Designing a minibinder for an archease domain-containing protein

The target was an archease domain-containing protein from Candidatus Melainabacteria bacterium.

Target sequence: MHIDADLAPDLGFKVTAERLDKLFEETALALTNIIVDTHTVLRKETRKIELFSTNLDELMHAWLGEINYLFQYEGFLPGEFVVEISNDEAGGYRLNASASGEEIDGRDHEIHTKIKTTLVKEHQLERLDDGSWSASVYVYTSR

Starting minibinder: SEEKEREIEQHARFFKEQVRSYFSFGKNFTEADENKVLARYRRGLEKRGGDLTAADIDEVINRVRAFIRQR

Predicted structure:
Amino acid sequence: MHIDADLAPDLGFKVTAERLDKLFEETALALTNIIVDTHTVLRKETRKIELFSTNLDELMHAWLGEINYLFQYEGFLPGEFVVEISNDEAGGYRLNASASGEEIDGRDHEIHTKIKTTLVKEHQLERLDDGSWSASVYVYTSR
Amino acid sequence: SEEKEREIEQHARFFKEQVRSYFSFGKNFTEADENKVLARYRRGLEKRGGDLTAADIDEVINRVRAFIRQR
């Protein structure tokens, strides 16, 4: 049973990167660009993010959720991400990242389409034939 | 109202999905860890929860706490 509220039509995007770390960086950037043009965001502050999961898909879900949290609940617009993913001795994935950006200021930023929230509906990670990584992400948007 | 219930559940769902990463992260998600996480979510709701009342925020937090304790 899908739980849908008063959502705008679903949005989707696809990101390809040669390395997993870069995939997470670019996916976070693509998600953020739904809300704001990240090129206009100043790197005034940095937020550190630490996540762990035994499942890579869960790690991506948590990662995108944290990005949405920064915007929705802290009023923080990231403009740049640096991600390091390493293997843990327990066989899982540990993500250490920084998100550099600034607090939301309506005078200095144009928020695309007045989106108040996004919720990742689903995503798909895959390794492509050329050895690169791909993430397809689908979101609900809400006002 | 139905609109308010939808809003509360939307916030709770967001936080429930976010907190799942803590269950994968190490074996010991203690009561202190739970309190810290829930305090963070409460502050977020207070800052950017729109027109939620204190009671609405309590309800969101209570749903997330129940979720954590049932896992």

All structures, and all verdicts on whether a swap strengthened, weakened or preserved binding, were computed rather than measured.

Round 1 tried p.Tyr41Phe in the binder's second helix. The variant's predicted bond with the target was about as strong as that of the incumbent, the best design so far. Both rings rested against target Tyr69, suggesting that the hydroxyl contributed little. Binder Ser21 also picked up contact with target Ala62, but the starting design stayed.

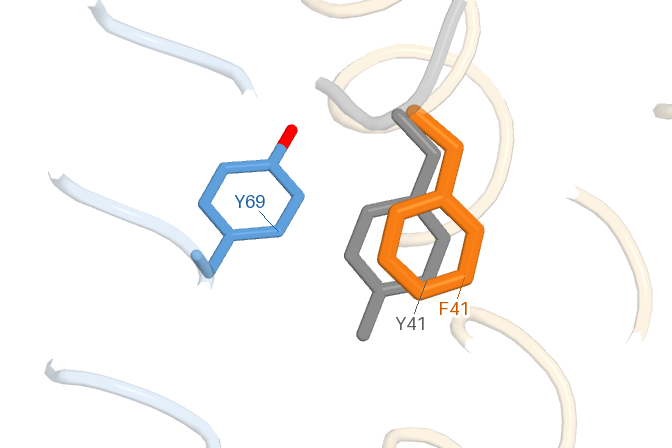
The p.Tyr41Phe swap beside target Tyr69, with the old side chain gray, the new one orange and the target blue. Dashes in these pictures mark polar contacts in a single prediction; only those that persist from model to model count as bonds in the text.

Round 2 paired p.Phe15Trp in the first helix with p.Ser24Ala in the following loop. Predicted affinity fell sharply. Phe15 had touched target Tyr69 and Tyr73, whereas tryptophan kept only Tyr69, and Ala24 lost serine's contact with target Phe52. The binder shifted, separating its Phe14 from target Tyr69 and its Glu17 from target His61. The larger ring may have fitted poorly, though this round alone could not apportion blame.

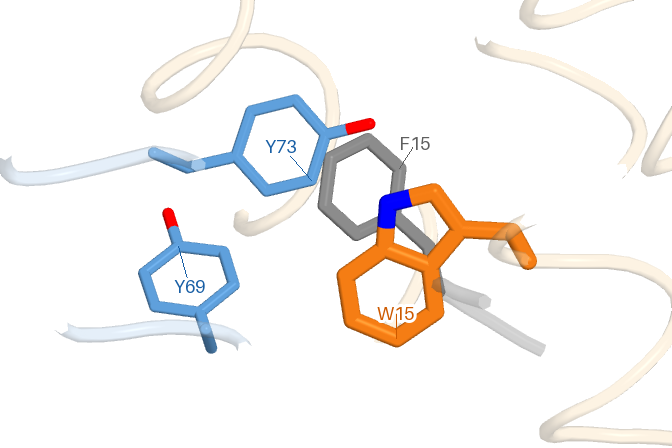
The p.Phe15Trp swap with target Tyr69 and Tyr73.

Round 3 combined p.Phe15Tyr with p.Arg40Phe in the second helix. The pair seemed to hurt predicted binding badly, and no reliable placement emerged. Arg40 had formed salt bridges with target Glu66 and Glu74, which an uncharged phenylalanine cannot do, while tyrosine added a polar group to a hydrophobic contact. Either could have been responsible.

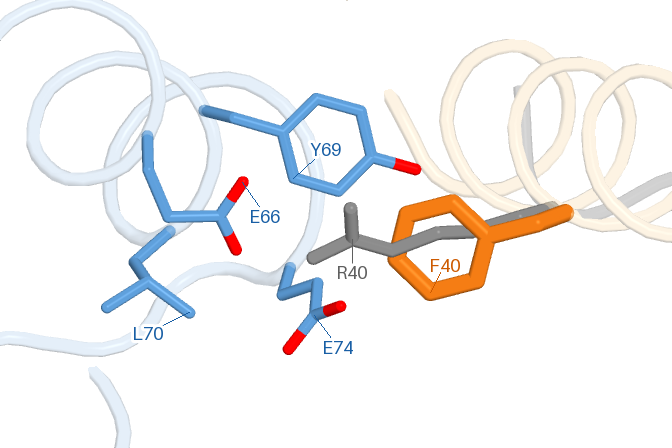
The p.Arg40Phe swap, overlaid on the earlier pose, with target Glu66, Tyr69, Leu70 and Glu74.

Round 4 tested p.Phe15Tyr alone. This variant's modelled bond was far weaker than the incumbent's, again without a trustworthy pose. An added hydroxyl was thus enough. Perhaps the space against target Tyr69 and Tyr73 offered it neither room nor a hydrogen-bonding partner to repay the cost of leaving water.

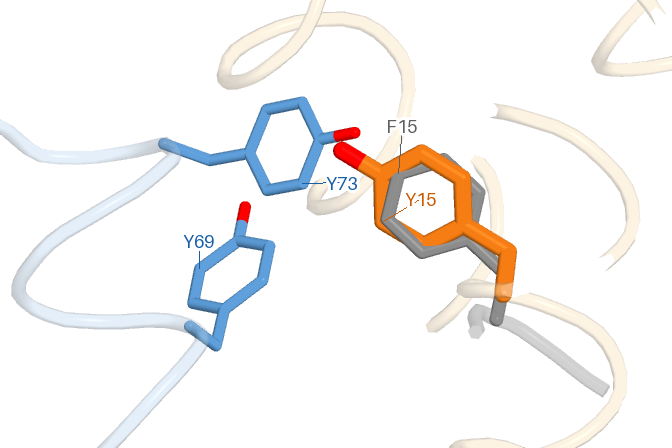
The p.Phe15Tyr swap with target Tyr69 and Tyr73.

Round 5 brought p.Ser24Met and p.Arg40Val. Under these swaps, computed affinity dropped steeply, and the binder could not be positioned with confidence. Methionine put a longer chain where serine had met target Phe52. Valine, short, uncharged and poorly suited to helices, could not replace arginine's salt bridges. Their separate effects remained unknown.

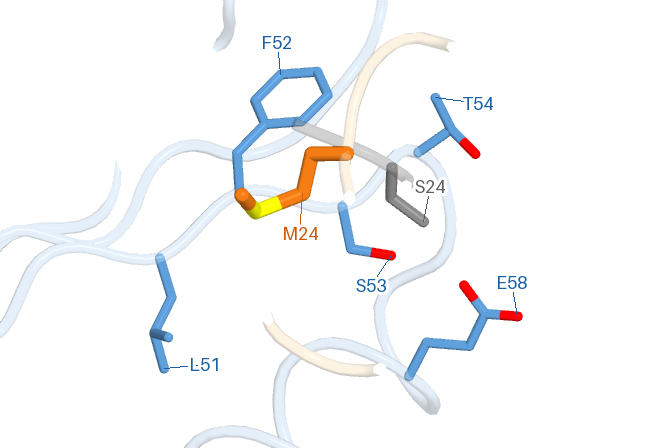
The p.Ser24Met swap, overlaid on the earlier pose, near target Leu51, Phe52 and Glu58.

Round 6 tried p.Arg40Tyr, which appeared very harmful to predicted binding. Like arginine, tyrosine lay against target Tyr69 and kept a backbone hydrogen bond with it. However, the salt bridges to target Glu66 and Glu74 gave way to a hydrogen bond with Glu66. The pose moved, and binder Tyr41 lost Tyr69. Every replacement of Arg40 had removed its positive charge, which this acidic patch probably needed.

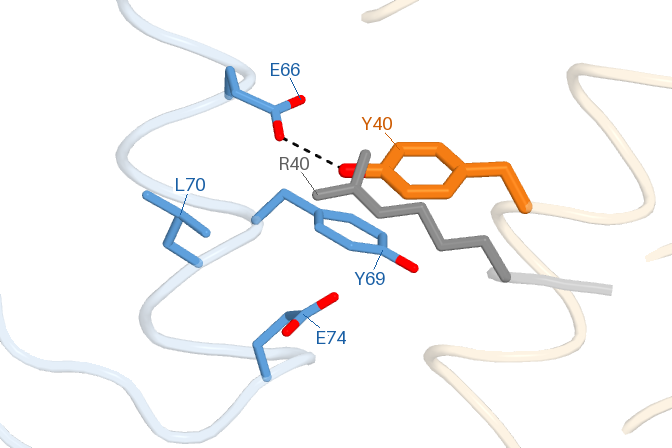
The p.Arg40Tyr swap with target Glu66, Tyr69, Leu70 and Glu74.

Round 7 placed p.Lys27Pro in the loop after the first helix. The predicted bond was about as strong as the incumbent's. Neither residue made lasting contact with the target, and the loop apparently tolerated proline's restricted backbone. The swap was not kept.

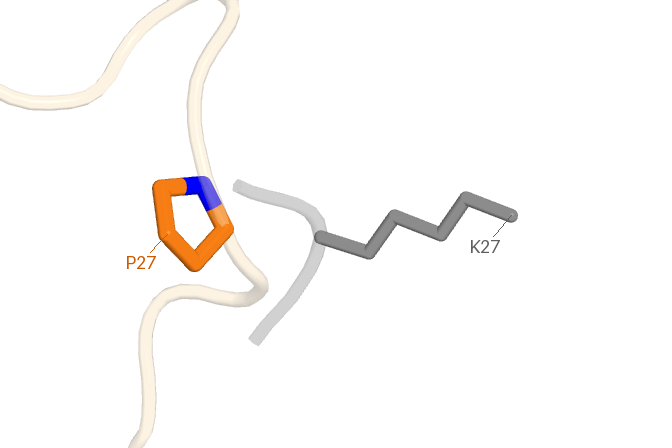
The p.Lys27Pro swap, with the old binder overlaid on the new pose and no target residue close enough to draw.

Round 8 isolated p.Ser24Ala. Modelled affinity held roughly steady, and the incumbent stayed. Alanine gave up serine's contact with target Phe52, so that contact looked dispensable. This also pointed to p.Phe15Trp as the likelier cause of the loss in round 2.

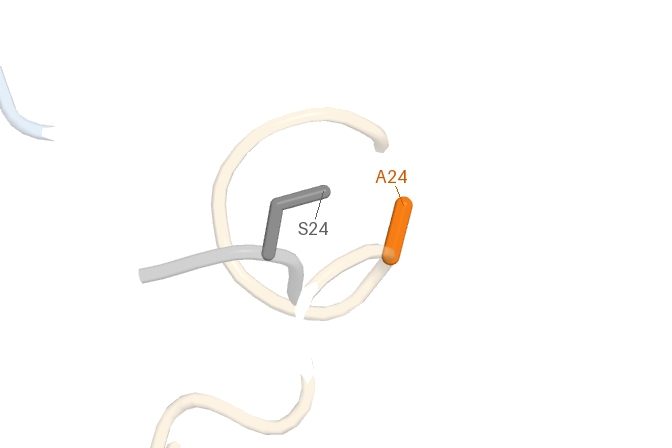
The p.Ser24Ala swap, with the old binder overlaid on the new pose and no target residue within drawing range.

Round 9 introduced p.Phe23Pro in the same loop, and it seemed to help predicted binding. Phe23 had lacked a stable target contact, but proline settled against Glu50 and Leu51 on a target strand. Binder Ser21 gained a backbone-to-backbone hydrogen bond with target Phe52, while binder Phe25 left that residue. Proline may have held the loop in a shape that presented the nearby backbone to the strand. This variant became the incumbent.

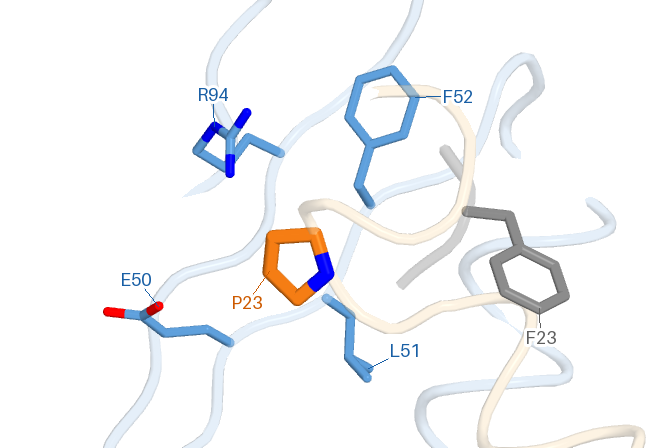
The p.Phe23Pro swap, with the old binder overlaid on the new pose, near target Glu50, Leu51, Phe52 and Arg94.

Round 10 joined p.Phe14Met in the first helix to p.Arg48Ile in the second. The variant's computed bond was much weaker than the incumbent's, with no dependable pose. Phe14 had covered target Gly65, Asn68, Tyr69 and Tyr73. Arg48 had lain along target Gln72 through Gly75 and hydrogen-bonded to the backbone of Phe71 and Gln72. The pair removed both a broad ring and a long hydrogen-bond donor, so neither could be singled out.

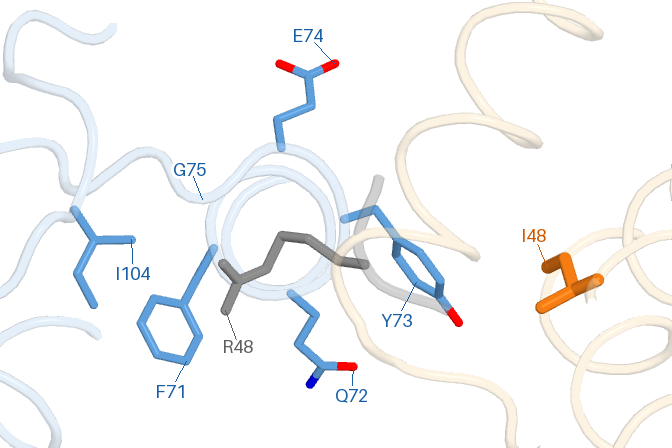
The p.Arg48Ile swap, overlaid on the earlier pose, with target Phe71 through Gly75 and Ile104.

Round 11 revisited p.Tyr41Phe on the design carrying Pro23. Predicted affinity stayed about level, and phenylalanine again preserved the contact with target Tyr69. The pose shifted, however. Binder Ser21 and Pro23 lost their hold on the target strand, while binder Phe14, Glu17 and Gln18 gained contacts with target Gln72, Leu119 and Gly65, respectively. These changes may have offset each other. Tyr41 was retained.

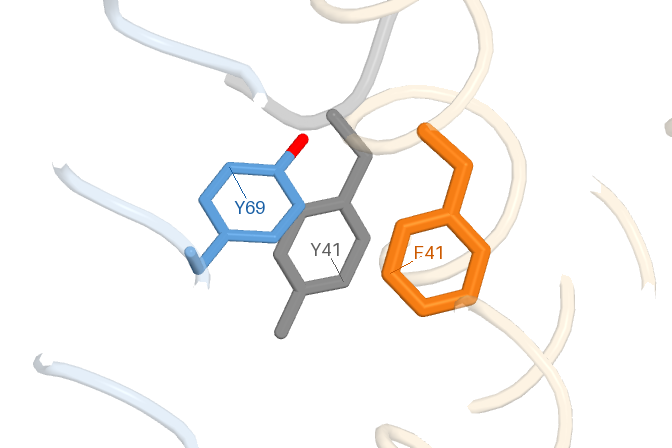
The p.Tyr41Phe swap with target Tyr69.

Round 12 tried p.Pro23Ala, which looked detrimental to predicted binding. Alanine touched target Phe52 in place of Glu50 and Leu51, and binder Ser21 lost its backbone hydrogen bond to Phe52. Since neither phenylalanine nor alanine matched proline, the earlier gain probably came from proline's own shape and rigidity, beyond simply removing a bulky group.

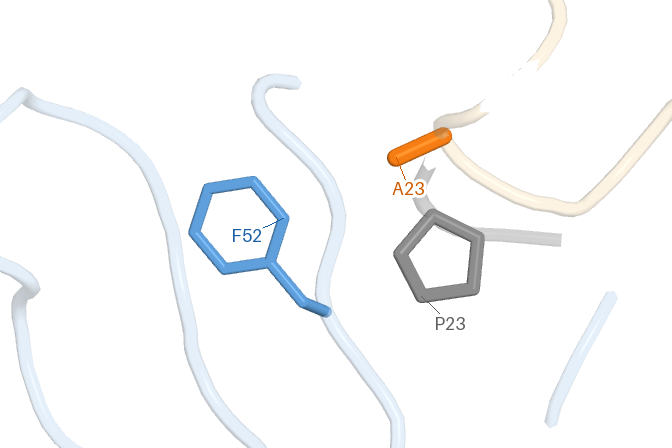
The p.Pro23Ala swap, with the old binder overlaid on the new pose, beside target Phe52.

Round 13 tested p.Phe14Met alone. Its modelled bond was weaker than the incumbent's. Methionine kept target Tyr73 but lost Gly65, Asn68 and Tyr69, and binder Gln18 moved from Gly65 to Tyr69. A flexible chain apparently covered this helix surface less well than a flat ring. The decline was milder than in round 10, suggesting that p.Arg48Ile had added to that loss.

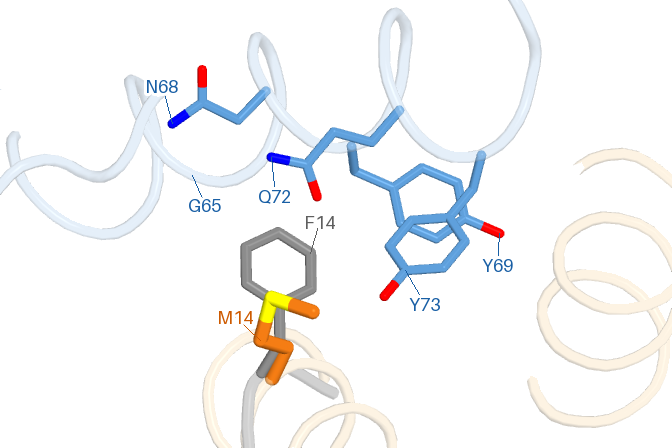
The p.Phe14Met swap with target Gly65, Asn68, Tyr69, Gln72 and Tyr73.

Round 14 combined p.Ser21Gly in the first helix with p.Val60Ile in the third. Under this pair, predicted affinity rose. Glycine kept serine's backbone hydrogen bond to target Phe52, and neither valine nor isoleucine engaged the target steadily, so the contacts did not explain the gain. Glycine might have eased the approach to the strand, or isoleucine might have improved the binder's own packing. Both were carried into the new incumbent without individual credit.

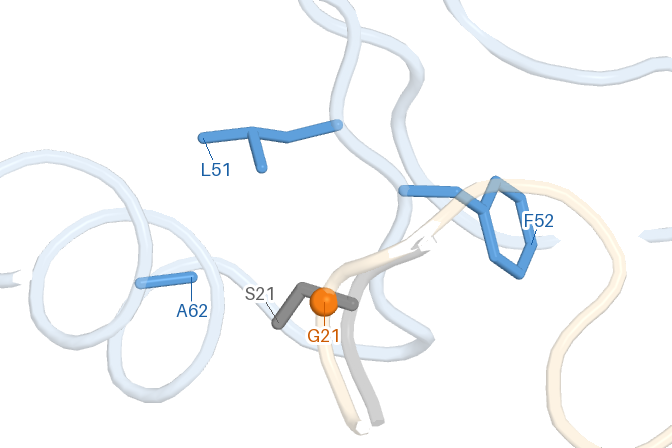
The p.Ser21Gly swap with target Leu51, Phe52 and Ala62.

Round 15 made p.Leu45Ala and p.Lys47Met in the second helix. Together they seemed severely damaging to predicted binding, leaving no credible pose. Leu45 had pressed against target Tyr73, while Lys47 had hydrogen-bonded to the backbone of target Glu74 and formed a salt bridge with Glu103. Alanine offered less hydrophobic surface and methionine no charged tip, and either loss might have mattered.

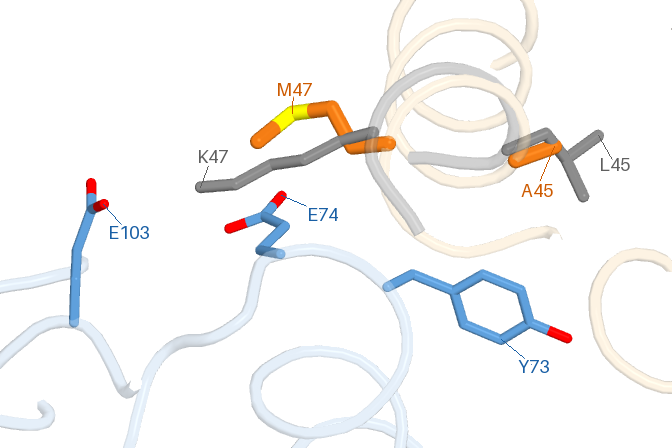
The p.Lys47Met and p.Leu45Ala swaps, overlaid on the earlier pose, with target Tyr73, Glu74 and Glu103.

Round 16 tried p.Arg48Phe. The variant's predicted bond was far weaker than the incumbent's. The ring still touched target Tyr73, Glu74 and Gly75, but lost arginine's contact with Gln72, including the hydrogen bond to its backbone. Binder Lys47 also released target Glu74, and binder Phe14 lost target Asn68. As with isoleucine, a nonpolar side chain probably could not satisfy the backbone carbonyls at the end of this target helix.

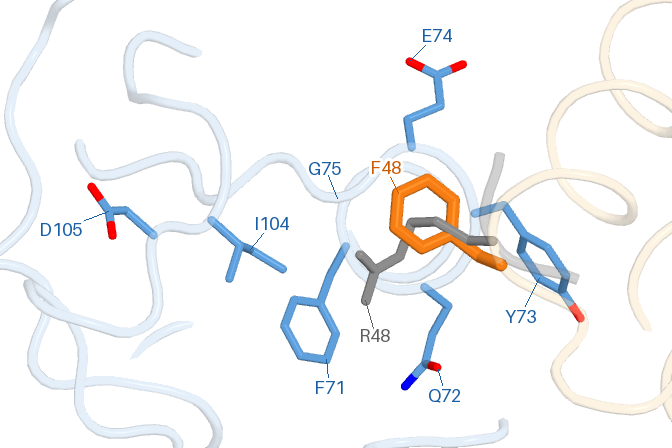
The p.Arg48Phe swap with target Phe71 through Gly75, Ile104 and Asp105.

Round 17 tested p.Leu45Phe, and computed affinity fell a long way. Both residues packed against target Tyr73, so the contacts left the result unexplained. One possibility is that leucine fitted a space too constrained for a rigid ring.

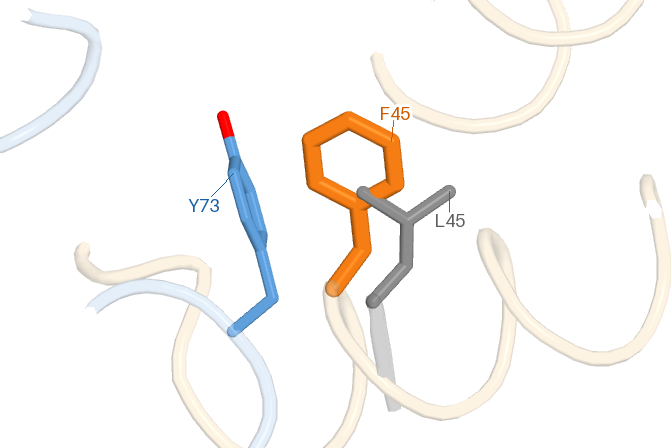
The p.Leu45Phe swap with target Tyr73.

Round 18 paired p.Gly21Val with p.Gly44Tyr in the second helix. The swaps appeared to harm predicted binding greatly, and no convincing placement was found. Gly21 had bonded to the backbone of target Phe52, and Gly44 had only grazed target Tyr69 and Tyr73. Added bulk at either site could have held the proteins apart, but the two were not tested separately.

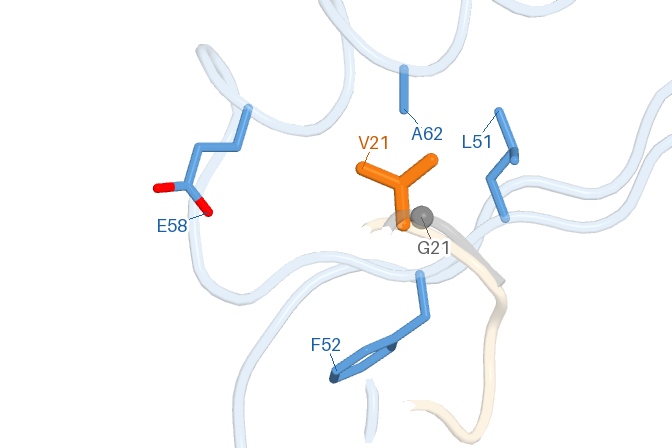
The p.Gly21Val swap, overlaid on the earlier pose, with target Leu51, Phe52, Glu58 and Ala62.

Round 19 combined p.Phe15Gln with p.Leu45Phe. This variant's modelled bond was far weaker than the incumbent's. Both new residues touched target Tyr73, but polar glutamine lacked Phe15's contact with target Tyr69, and binder Gly21 lost its backbone hydrogen bond to target Phe52. Because p.Leu45Phe had already caused a large drop alone, glutamine's share was uncertain.

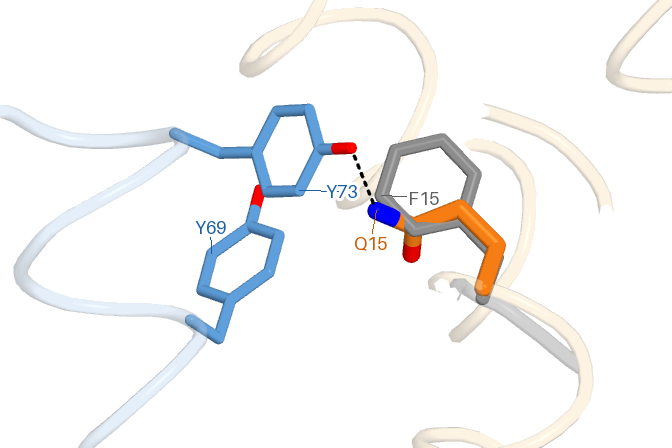
The p.Phe15Gln swap, with the old binder overlaid on the new pose, beside target Tyr69 and Tyr73.

The best design overall came from round 14 and carried p.Ser21Gly, p.Phe23Pro and p.Val60Ile. It had a confidently modelled interface and was predicted to bind far better than the start.

Final sequence: SEEKEREIEQHARFFKEQVRGYPSFGKNFTEADENKVLARYRRGLEKRGGDLTAADIDEIINRVRAFIRQR

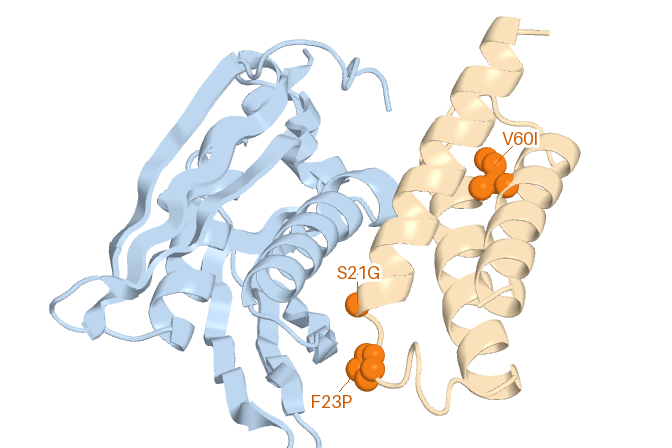
The final complex, with the target pale blue, the binder pale orange and side chains differing from the start shown as orange spheres.

The predictions favored a closely fitted hydrophobic surface around target Tyr69 and Tyr73, built from binder Phe14, Phe15, Leu45 and either tyrosine or phenylalanine at 41. Binder His11 and Gln18 also made contact but were never varied. Alongside that surface, the predictions favored Arg40 for target Glu66 and Glu74, and Arg48 for the backbone near target Gln72. Binder Lys47 reached target Glu103, although its value was not isolated. At the strand bearing target Glu50 to Phe52, the preferred binder had Pro23 and a backbone hydrogen bond from Gly21, which arrived together with Ile60.

Binder positions 24 and 27 tolerated alanine and proline, respectively. The predictions argued against enlarging or adding polarity to Phe15, trading Phe14 for methionine, putting an aromatic ring at 45, relaxing Pro23 to alanine, replacing either arginine with an uncharged residue, or adding bulk at 21 and 44 together.